# Shaping a nanobody against a Capnocytophaga immunity protein

The starting design is a nanobody (VHH) set against a largely helical surface of its target, immunity protein 8 of a polymorphic toxin system from Capnocytophaga.

Target sequence: MKELLFEEDKEYVAIVEASKCRTYIGFIEALNEAFFIHTGQEPHINDTMWYIFSSDVGHRKIKMLFMRSGALKKLPIYDEIIADLIQWKRYWESENAKNQLEWEFC

Starting nanobody: QVQLQESGGGLVQAGGSLRLSCVASGRLDDDYPMVWFRQAPGKERKFVAAIGSVLTKYAESVKGRFTISRDNAKNTVHLQMNSLKPEDTAVYYCHSLNFLRGEFYWGKGTQVTVSS

The two are predicted to dock like this:
Amino acid sequence: MKELLFEEDKEYVAIVEASKCRTYIGFIEALNEAFFIHTGQEPHINDTMWYIFSSDVGHRKIKMLFMRSGALKKLPIYDEIIADLIQWKRYWESENAKNQLEWEFC
Amino acid sequence: QVQLQESGGGLVQAGGSLRLSCVASGRLDDDYPMVWFRQAPGKERKFVAAIGSVLTKYAESVKGRFTISRDNAKNTVHLQMNSLKPEDTAVYYCHSLNFLRGEFYWGKGTQVTVSS
């Protein structure tokens, strides 16, 4: 099974397909795909995020690249996604000085 | 405000068992992710096990020996620890996570000491 591989000292670059981010469930599905999270069930953001942040010796530096994001930036959900990313960055970076969460909309 | 309290720690011989409990005082949504971490002296806090809505996961070092379970009616999460080893010695912390509400709580920890 292909799974997310930990490299403690390296940045993990997660490729997030922004065309799926038209609904909040689509956003969670895009995150699951970017982090190789396979549940077979309806996604739940809390499960996705604890997996990302609470895995074994997790990736301390995470960068999310939202690809094909031009249309997303015009949707109301964009503000919700930004608010989430800001909250997640605050949480993640408060847990360990080496932790970093960054993102870019491409 | 939610407070988390761990219990069930103590001194045990290698090969023994302990059952940790984490009780929340205050209201948590059902199926909140609850995560156990542990921290040995001079080391960083490390993931042990988590239980969420649809996912349950164990660190490789405890898989097959530890079991996490939840009793939502009592706002309690348990960690059953079997076949304990000296390297399991640590302070164990429970942690609740709600990324929808931005609410994150840590317990104060319970000491587990496994003698050889």

Residues are numbered sequentially along each chain, not by an antibody convention. The binder's Pro33, Phe47, Ala50, Leu55, Lys57 and Leu97 gather around target Trp50, while its CDR2 loop forms backbone hydrogen bonds with target Asp47. In CDR3, Phe99 lies against target Met49, Phe53, Trp88 and Tyr91. Framework Glu44 adds a salt bridge to target Arg60.

Every structure and outcome here comes from computational prediction, not measurement. Each variant is built on and compared with the incumbent, the best design so far.

## 1. V35I/G52D

Problem: What does V35I/G52D, spanning CDR1 and CDR2, do to the starting design?

Solution: It brings a large predicted loss and is dropped. Binder Val35 grazes target Ser54, and binder Gly52 grazes target Asp47 and Trp50. The variant cannot be placed reliably. A new carboxylate may repel Asp47, though crowding by either larger side chain is also plausible.

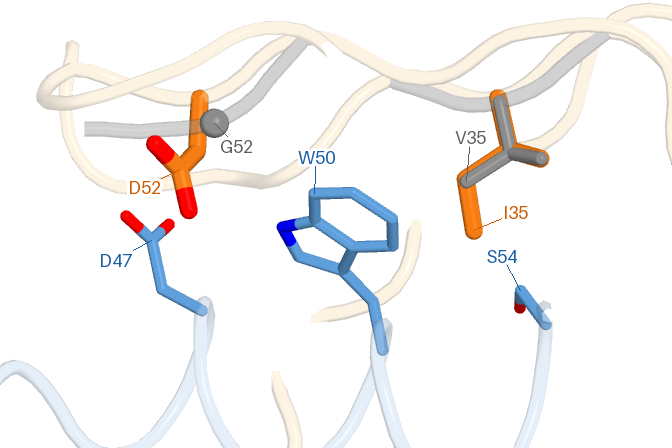
G52D and V35I overlaid on the earlier pose, with old side chains gray, new ones orange, and target Asp47, Trp50 and Ser54 blue. Dashes in these pictures mark polar contacts in a single prediction; the text follows the consensus of the predictions, so the two can differ.

## 2. N98Y/G102T

Problem: How does the CDR3 pair N98Y/G102T fare?

Solution: It is predicted to impair binding severely, so the starting design stays. There, binder Asn98 brushes target Asn46, and binder Gly102 makes a backbone hydrogen bond with target Gln87. No dependable complex emerges for the variant; a bulky ring or branched threonine may distort the loop.

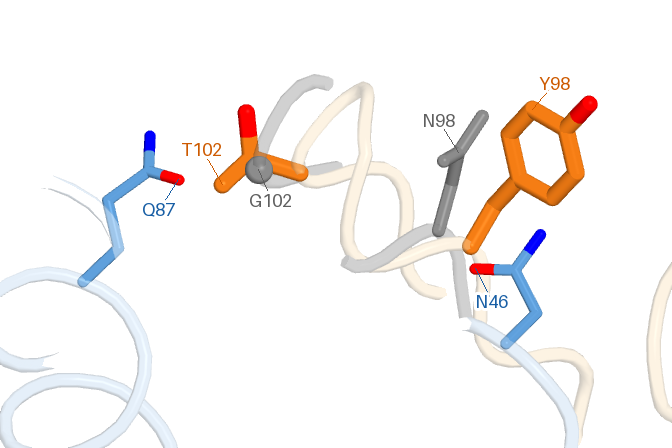
G102T and N98Y beside target Asn46 and Gln87.

## 3. V54Y/L55F/G102H

Problem: What follows when V54Y/L55F/G102H puts rings into CDR2 and CDR3?

Solution: A predicted gain makes this the incumbent. Binder Tyr54 keeps valine's contact with target Gln41 and backbone bond with Asp47. Binder Phe55 still meets target Asp47 and Trp50, exchanging Thr39 for Tyr51. Binder His102 trades glycine's backbone bond for packing against target Gln87 and a hydrogen bond to Asp84.

The nanobody shifts, losing its Glu44 salt bridge to target Arg60 while its Lys57 gains one to target Asp56. Aromatic packing and the new polar links may all help, but no mutation is isolated.

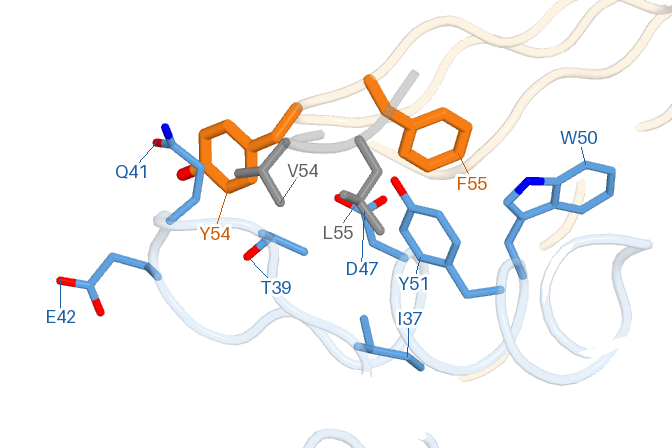
L55F and V54Y with target Thr39, Gln41, Asp47, Trp50 and Tyr51.

## 4. Y32Q/F99I

Problem: Y32Q/F99I removes rings from CDR1 and CDR3. What is the effect?

Solution: The predicted loss is large, and neither mutation is kept. In the incumbent, Tyr32 rests on target Asn46, while binder Phe99 nestles among target Asn46, Met49, Phe53, Trp88 and Tyr91. The variant's position is uncertain. Isoleucine may fill that aromatic pocket less well than a flat ring.

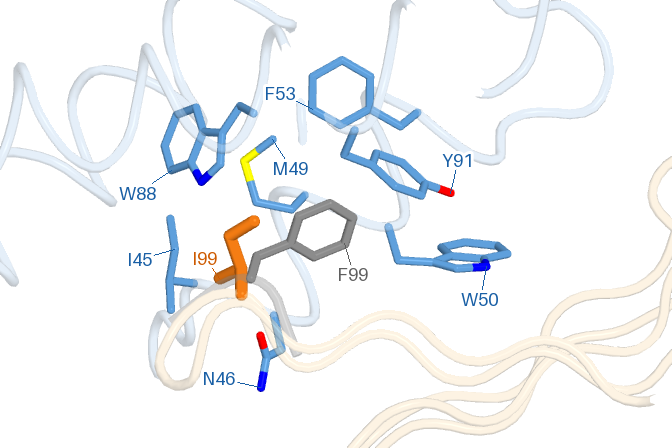
F99I among target Met49, Phe53, Trp88 and Tyr91.

## 5. F55G/F99I

Problem: How does F55G/F99I compare with the incumbent?

Solution: It is predicted to impair binding greatly and is discarded. Glycine removes the binder ring lying against target Asp47, Trp50 and Tyr51, while isoleucine again replaces binder Phe99. No credible docking remains, perhaps because CDR2 and CDR3 lose packing together.

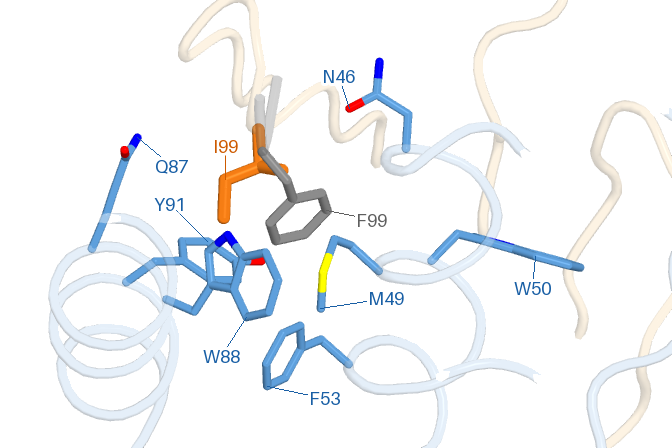
F99I with target Asn46, Trp50, Trp88 and Tyr91.

## 6. V35F/L97N

Problem: V35F/L97N enlarges one side chain and makes another polar. What results?

Solution: A large predicted loss leaves the incumbent in place. Binder Val35 and Leu97 both touch target Trp50, and the leucine also meets target Tyr91. The variant has no trustworthy placement. Phenylalanine may crowd the tryptophan, and asparagine is probably a poor partner for these aromatic faces.

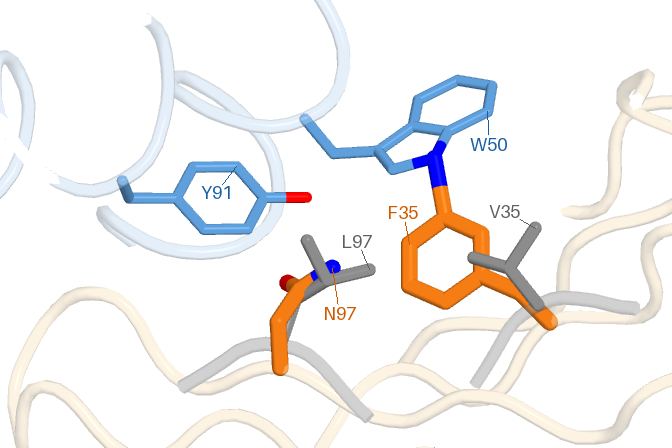
L97N and V35F near target Trp50 and Tyr91.

## 7. V35F/F99M

Problem: What happens with V35F/F99M?

Solution: This pair is predicted to impair binding sharply and is set aside. It alters binder Val35, next to target Trp50, and binder Phe99 in the aromatic pocket, leaving no reliable contacts to inspect. Flexible methionine may not substitute for a rigid ring, but V35F could equally be responsible.

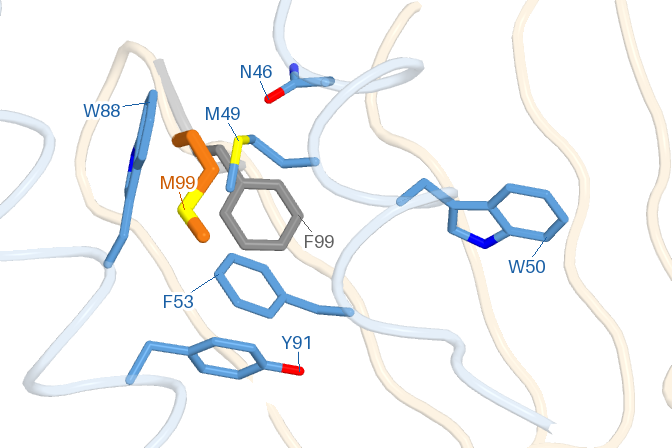
F99M amid target Met49, Trp50, Phe53 and Trp88.

## 8. Y32R/V35L/L97F

Problem: Does Y32R/V35L/L97F help or hurt?

Solution: It gives a large predicted loss, so the incumbent stands. Binder Arg32 lacks tyrosine's steady contact with target Asn46, and binder Leu35 only skims target Trp50 and Ser54. Binder Phe97 retains target Trp50 but exchanges Tyr91 for Asn46, while binder Pro33 leaves Trp50. Disturbed packing around that tryptophan may outweigh regained framework links to target Arg60, Glu95 and Asn96.

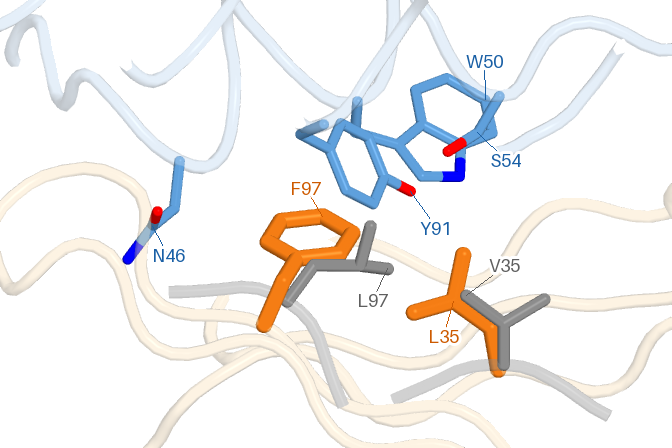
L97F and V35L with target Asn46, Trp50, Ser54 and Tyr91.

## 9. G52H/H102G

Problem: G52H/H102G adds a histidine to CDR2 and removes one from CDR3. How does the exchange go?

Solution: It is predicted to impair binding heavily and is not retained. Binder His52 hydrogen-bonds to target Asp47, which glycine hardly reached, but binder Gly102 loses the bond to target Asp84 and scarcely meets Gln87. The nanobody moves, and its Ser53 loses a backbone bond with target Asp47. Either the missing CDR3 contact or added CDR2 bulk could be the cause.

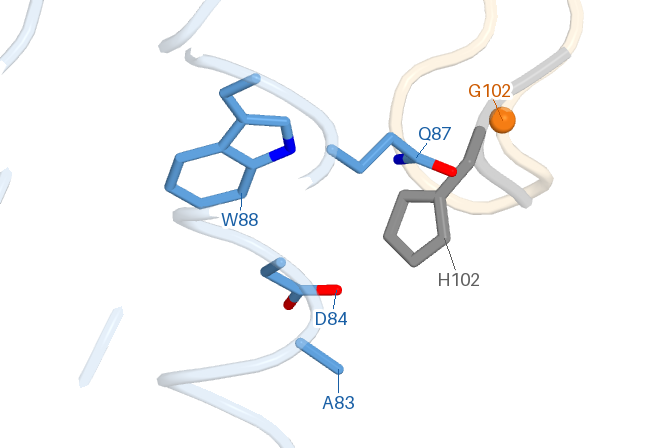
H102G beside target Asp84, Gln87 and Trp88.

## 10. Y32F/S53N

Problem: What comes of the conservative pair Y32F/S53N?

Solution: The result is a predicted loss, and the incumbent remains. Binder Phe32 touches target Asn46 as tyrosine does. Binder Asn53 preserves serine's bonds with target His44 and Asp47, adding packing on the former and another hydrogen bond to the latter. These contacts do not explain the loss.

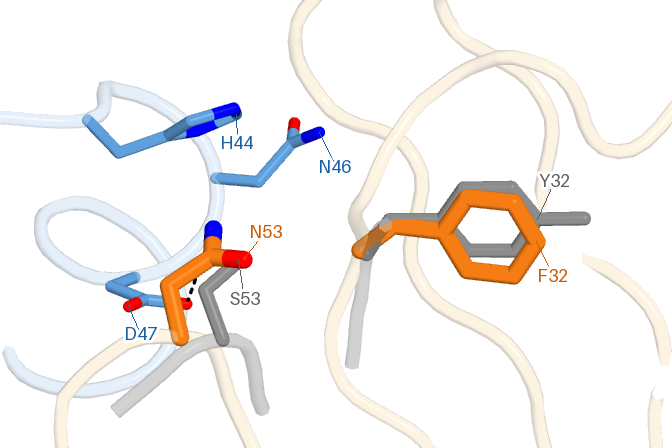
S53N and Y32F with target His44, Asn46 and Asp47.

## 11. K57N/H102S

Problem: How do the shorter polar side chains of K57N/H102S perform?

Solution: They produce a large predicted loss and are dropped. Binder Asn57 replaces lysine's salt bridge to target Asp56 with a hydrogen bond to Trp50. Binder Ser102 still touches target Gln87 but no longer bonds to Asp84, and binder Pro33 parts from target Trp50. Losing both acidic partners plausibly matters, though their shares cannot be separated.

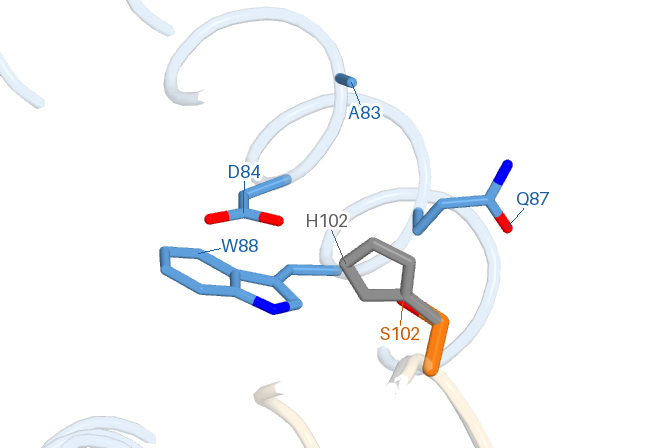
H102S near target Ala83, Asp84, Gln87 and Trp88.

## 12. H95R/L97F

Problem: What does H95R/L97F do at the base of CDR3?

Solution: It is predicted to impair binding severely, leaving the incumbent unchanged. Binder His95 hydrogen-bonds to target Tyr91, and binder Leu97 lies against that ring and target Trp50. The variant yields no convincing complex, possibly because larger side chains do not fit here.

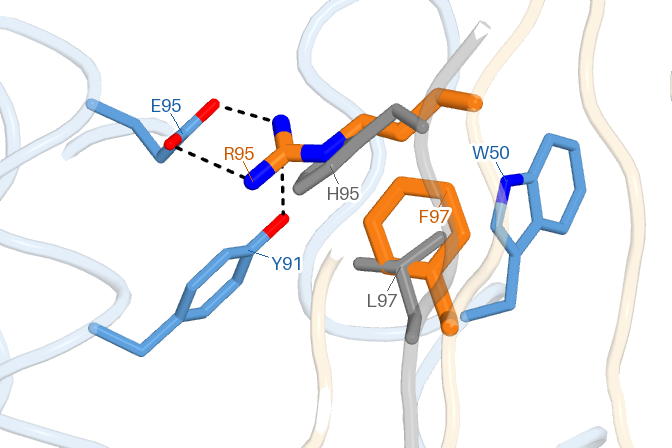
L97F and H95R with target Trp50, Tyr91 and Glu95.

## 13. Y32I/F55R

Problem: Y32I/F55R exchanges two rings for a branched side chain and a charged one. What is the outcome?

Solution: It is predicted to improve binding, and both mutations carry forward. Binder Arg55 gives up target Asp47 and Tyr51 but stays against Trp50 and forms a salt bridge with Asp56. Arginine's long stem and positive tip plausibly suit this aromatic and acidic patch.

Binder Ile32 keeps only a faint contact with target Asn46. Elsewhere, binder Tyr54 gains packing against target Thr39 and Asp47, while binder His95 loses its bond to target Tyr91. Neither mutation can be credited alone.

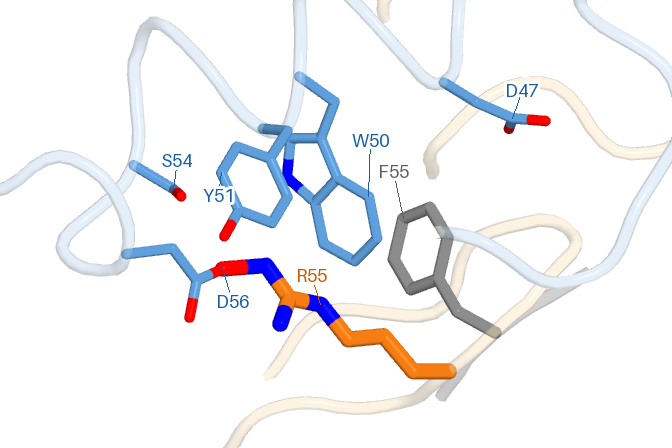
F55R among target Asp47, Trp50, Tyr51 and Asp56.

## 14. G52P/F99V/L100F

Problem: How does the incumbent respond to G52P/F99V/L100F?

Solution: The predicted loss is large, and all three mutations are discarded. Beforehand, binder Gly52 skirts target Trp50, binder Phe99 occupies the aromatic pocket, and binder Leu100 meets target Tyr24 and Ile45. Both CDR3 residues make backbone bonds with target Asn46. The variant cannot be positioned with confidence: valine may underfill the pocket, proline may strain CDR2, or the new ring may clash.

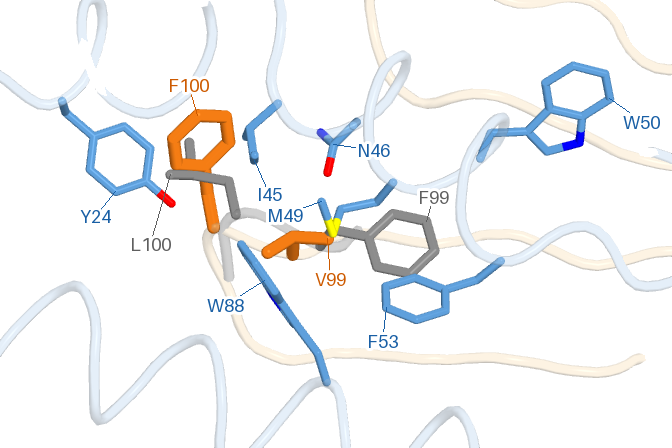
F99V and L100F with target Tyr24, Ile45, Asn46, Phe53 and Trp88.

## 15. P33N/F99V

Problem: What is the effect of P33N/F99V?

Solution: It is predicted to impair binding greatly, so the incumbent holds. Binder Pro33 offers target Trp50 a rigid, nonpolar ring, which asparagine lacks, and valine has less reach than binder Phe99. Both changes could loosen packing, but there is no dependable arrangement to confirm this.

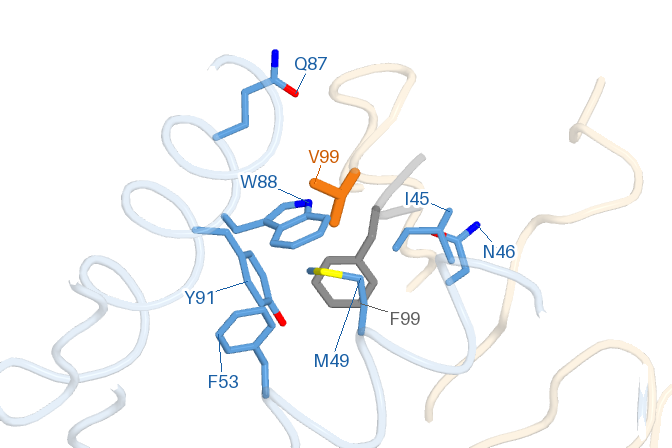
F99V near target Met49, Phe53, Trp88 and Tyr91.

## 16. F99L/F104A

Problem: What happens when F99L/F104A makes two CDR3 residues aliphatic?

Solution: The variant is rejected with a large predicted loss. Binder Phe99 and Phe104 both lean on target Tyr91, the former also meeting the rest of the pocket. Without them no reliable binding mode appears. Leucine may be an inadequate substitute, or alanine may leave Tyr91 too exposed.

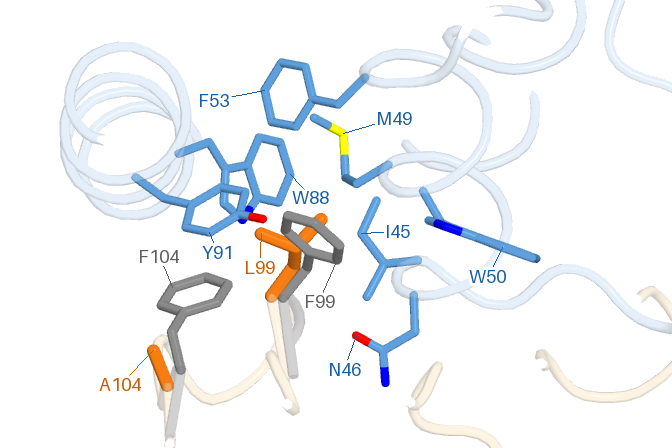
F99L and F104A overlaid on the earlier pose, with target Met49, Phe53, Trp88 and Tyr91.

## 17. S53F/R55F

Problem: S53F/R55F puts two phenylalanines into CDR2. How does it fare?

Solution: It earns a predicted gain and becomes the incumbent. Where serine bonded with target Gln41 and Asp47, binder Phe53 lies against target His44 and makes a backbone bond with Asp47. Binder Phe55 surrenders the salt bridge to target Asp56, keeping Trp50 and recovering Asp47 and Tyr51.

The nanobody resettles: its Asp31 hydrogen-bonds to target His44 and its Phe47 regains target Trp50, although its Tyr54 loses some packing. Better coverage of His44 may explain the gain. Since F55R and its reversal each accompany a gain alongside another mutation, neither residue is shown to be superior.

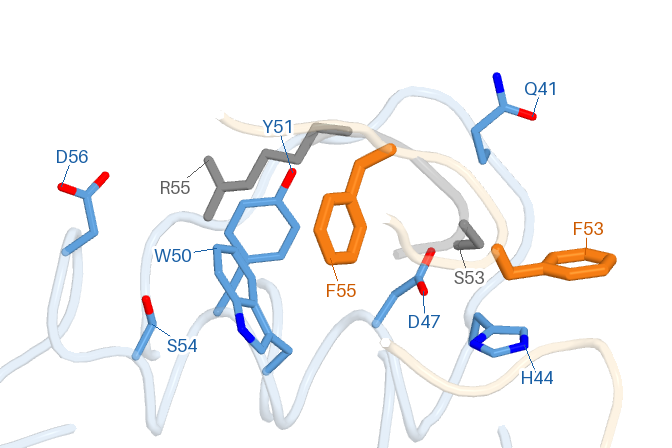
R55F and S53F with target Gln41, His44, Asp47, Trp50, Tyr51 and Asp56.

## What this target wants from a binder

The best design overall is variant 17, carrying Y32I/S53F/V54Y/L55F/G102H. Its interface is modelled with confidence, and its predicted gain over the start is large.

Final nanobody: QVQLQESGGGLVQAGGSLRLSCVASGRLDDDIPMVWFRQAPGKERKFVAAIGFYFTKYAESVKGRFTISRDNAKNTVHLQMNSLKPEDTAVYYCHSLNFLRHEFYWGKGTQVTVSS

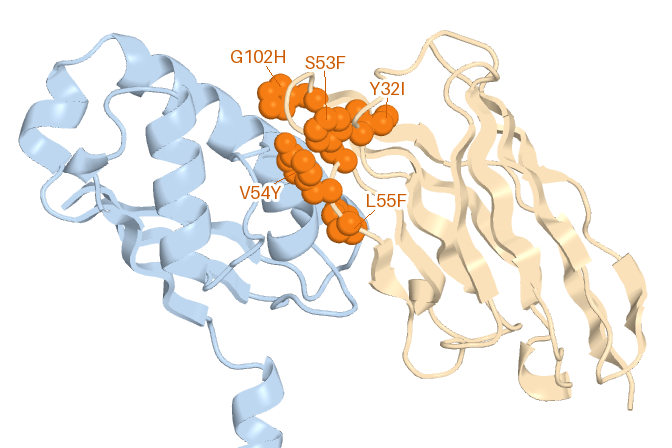
The whole final complex, with the target pale blue, the binder pale orange, and side chains that differ from the start as orange spheres.

The predictions favor a preserved hydrophobic center: binder Phe99 among target Met49, Phe53, Trp88 and Tyr91, with binder Pro33 and Leu97 against target Trp50, and binder Leu100 and Phe104 alongside. Every variant replacing Phe99 suffers a large predicted loss, although each also carries another mutation.

Around that center, they favor aromatic residues at binder positions 53 and 54, covering target Gln41, Glu42 and His44 while keeping backbone bonds with Asp47. Binder position 55 accommodates phenylalanine or arginine, both able to lie along target Trp50. At binder position 102, they favor histidine, which hydrogen-bonds to target Asp84 where glycine and serine do not.

They disfavor combinations that enlarge binder Val35 or Gly52, replace its Leu97 or Phe99, or shorten its Lys57 and His102. Extra hydrogen bonds alone do not ensure a predicted gain, and because every variant combines mutations, these preferences for individual positions remain inferences.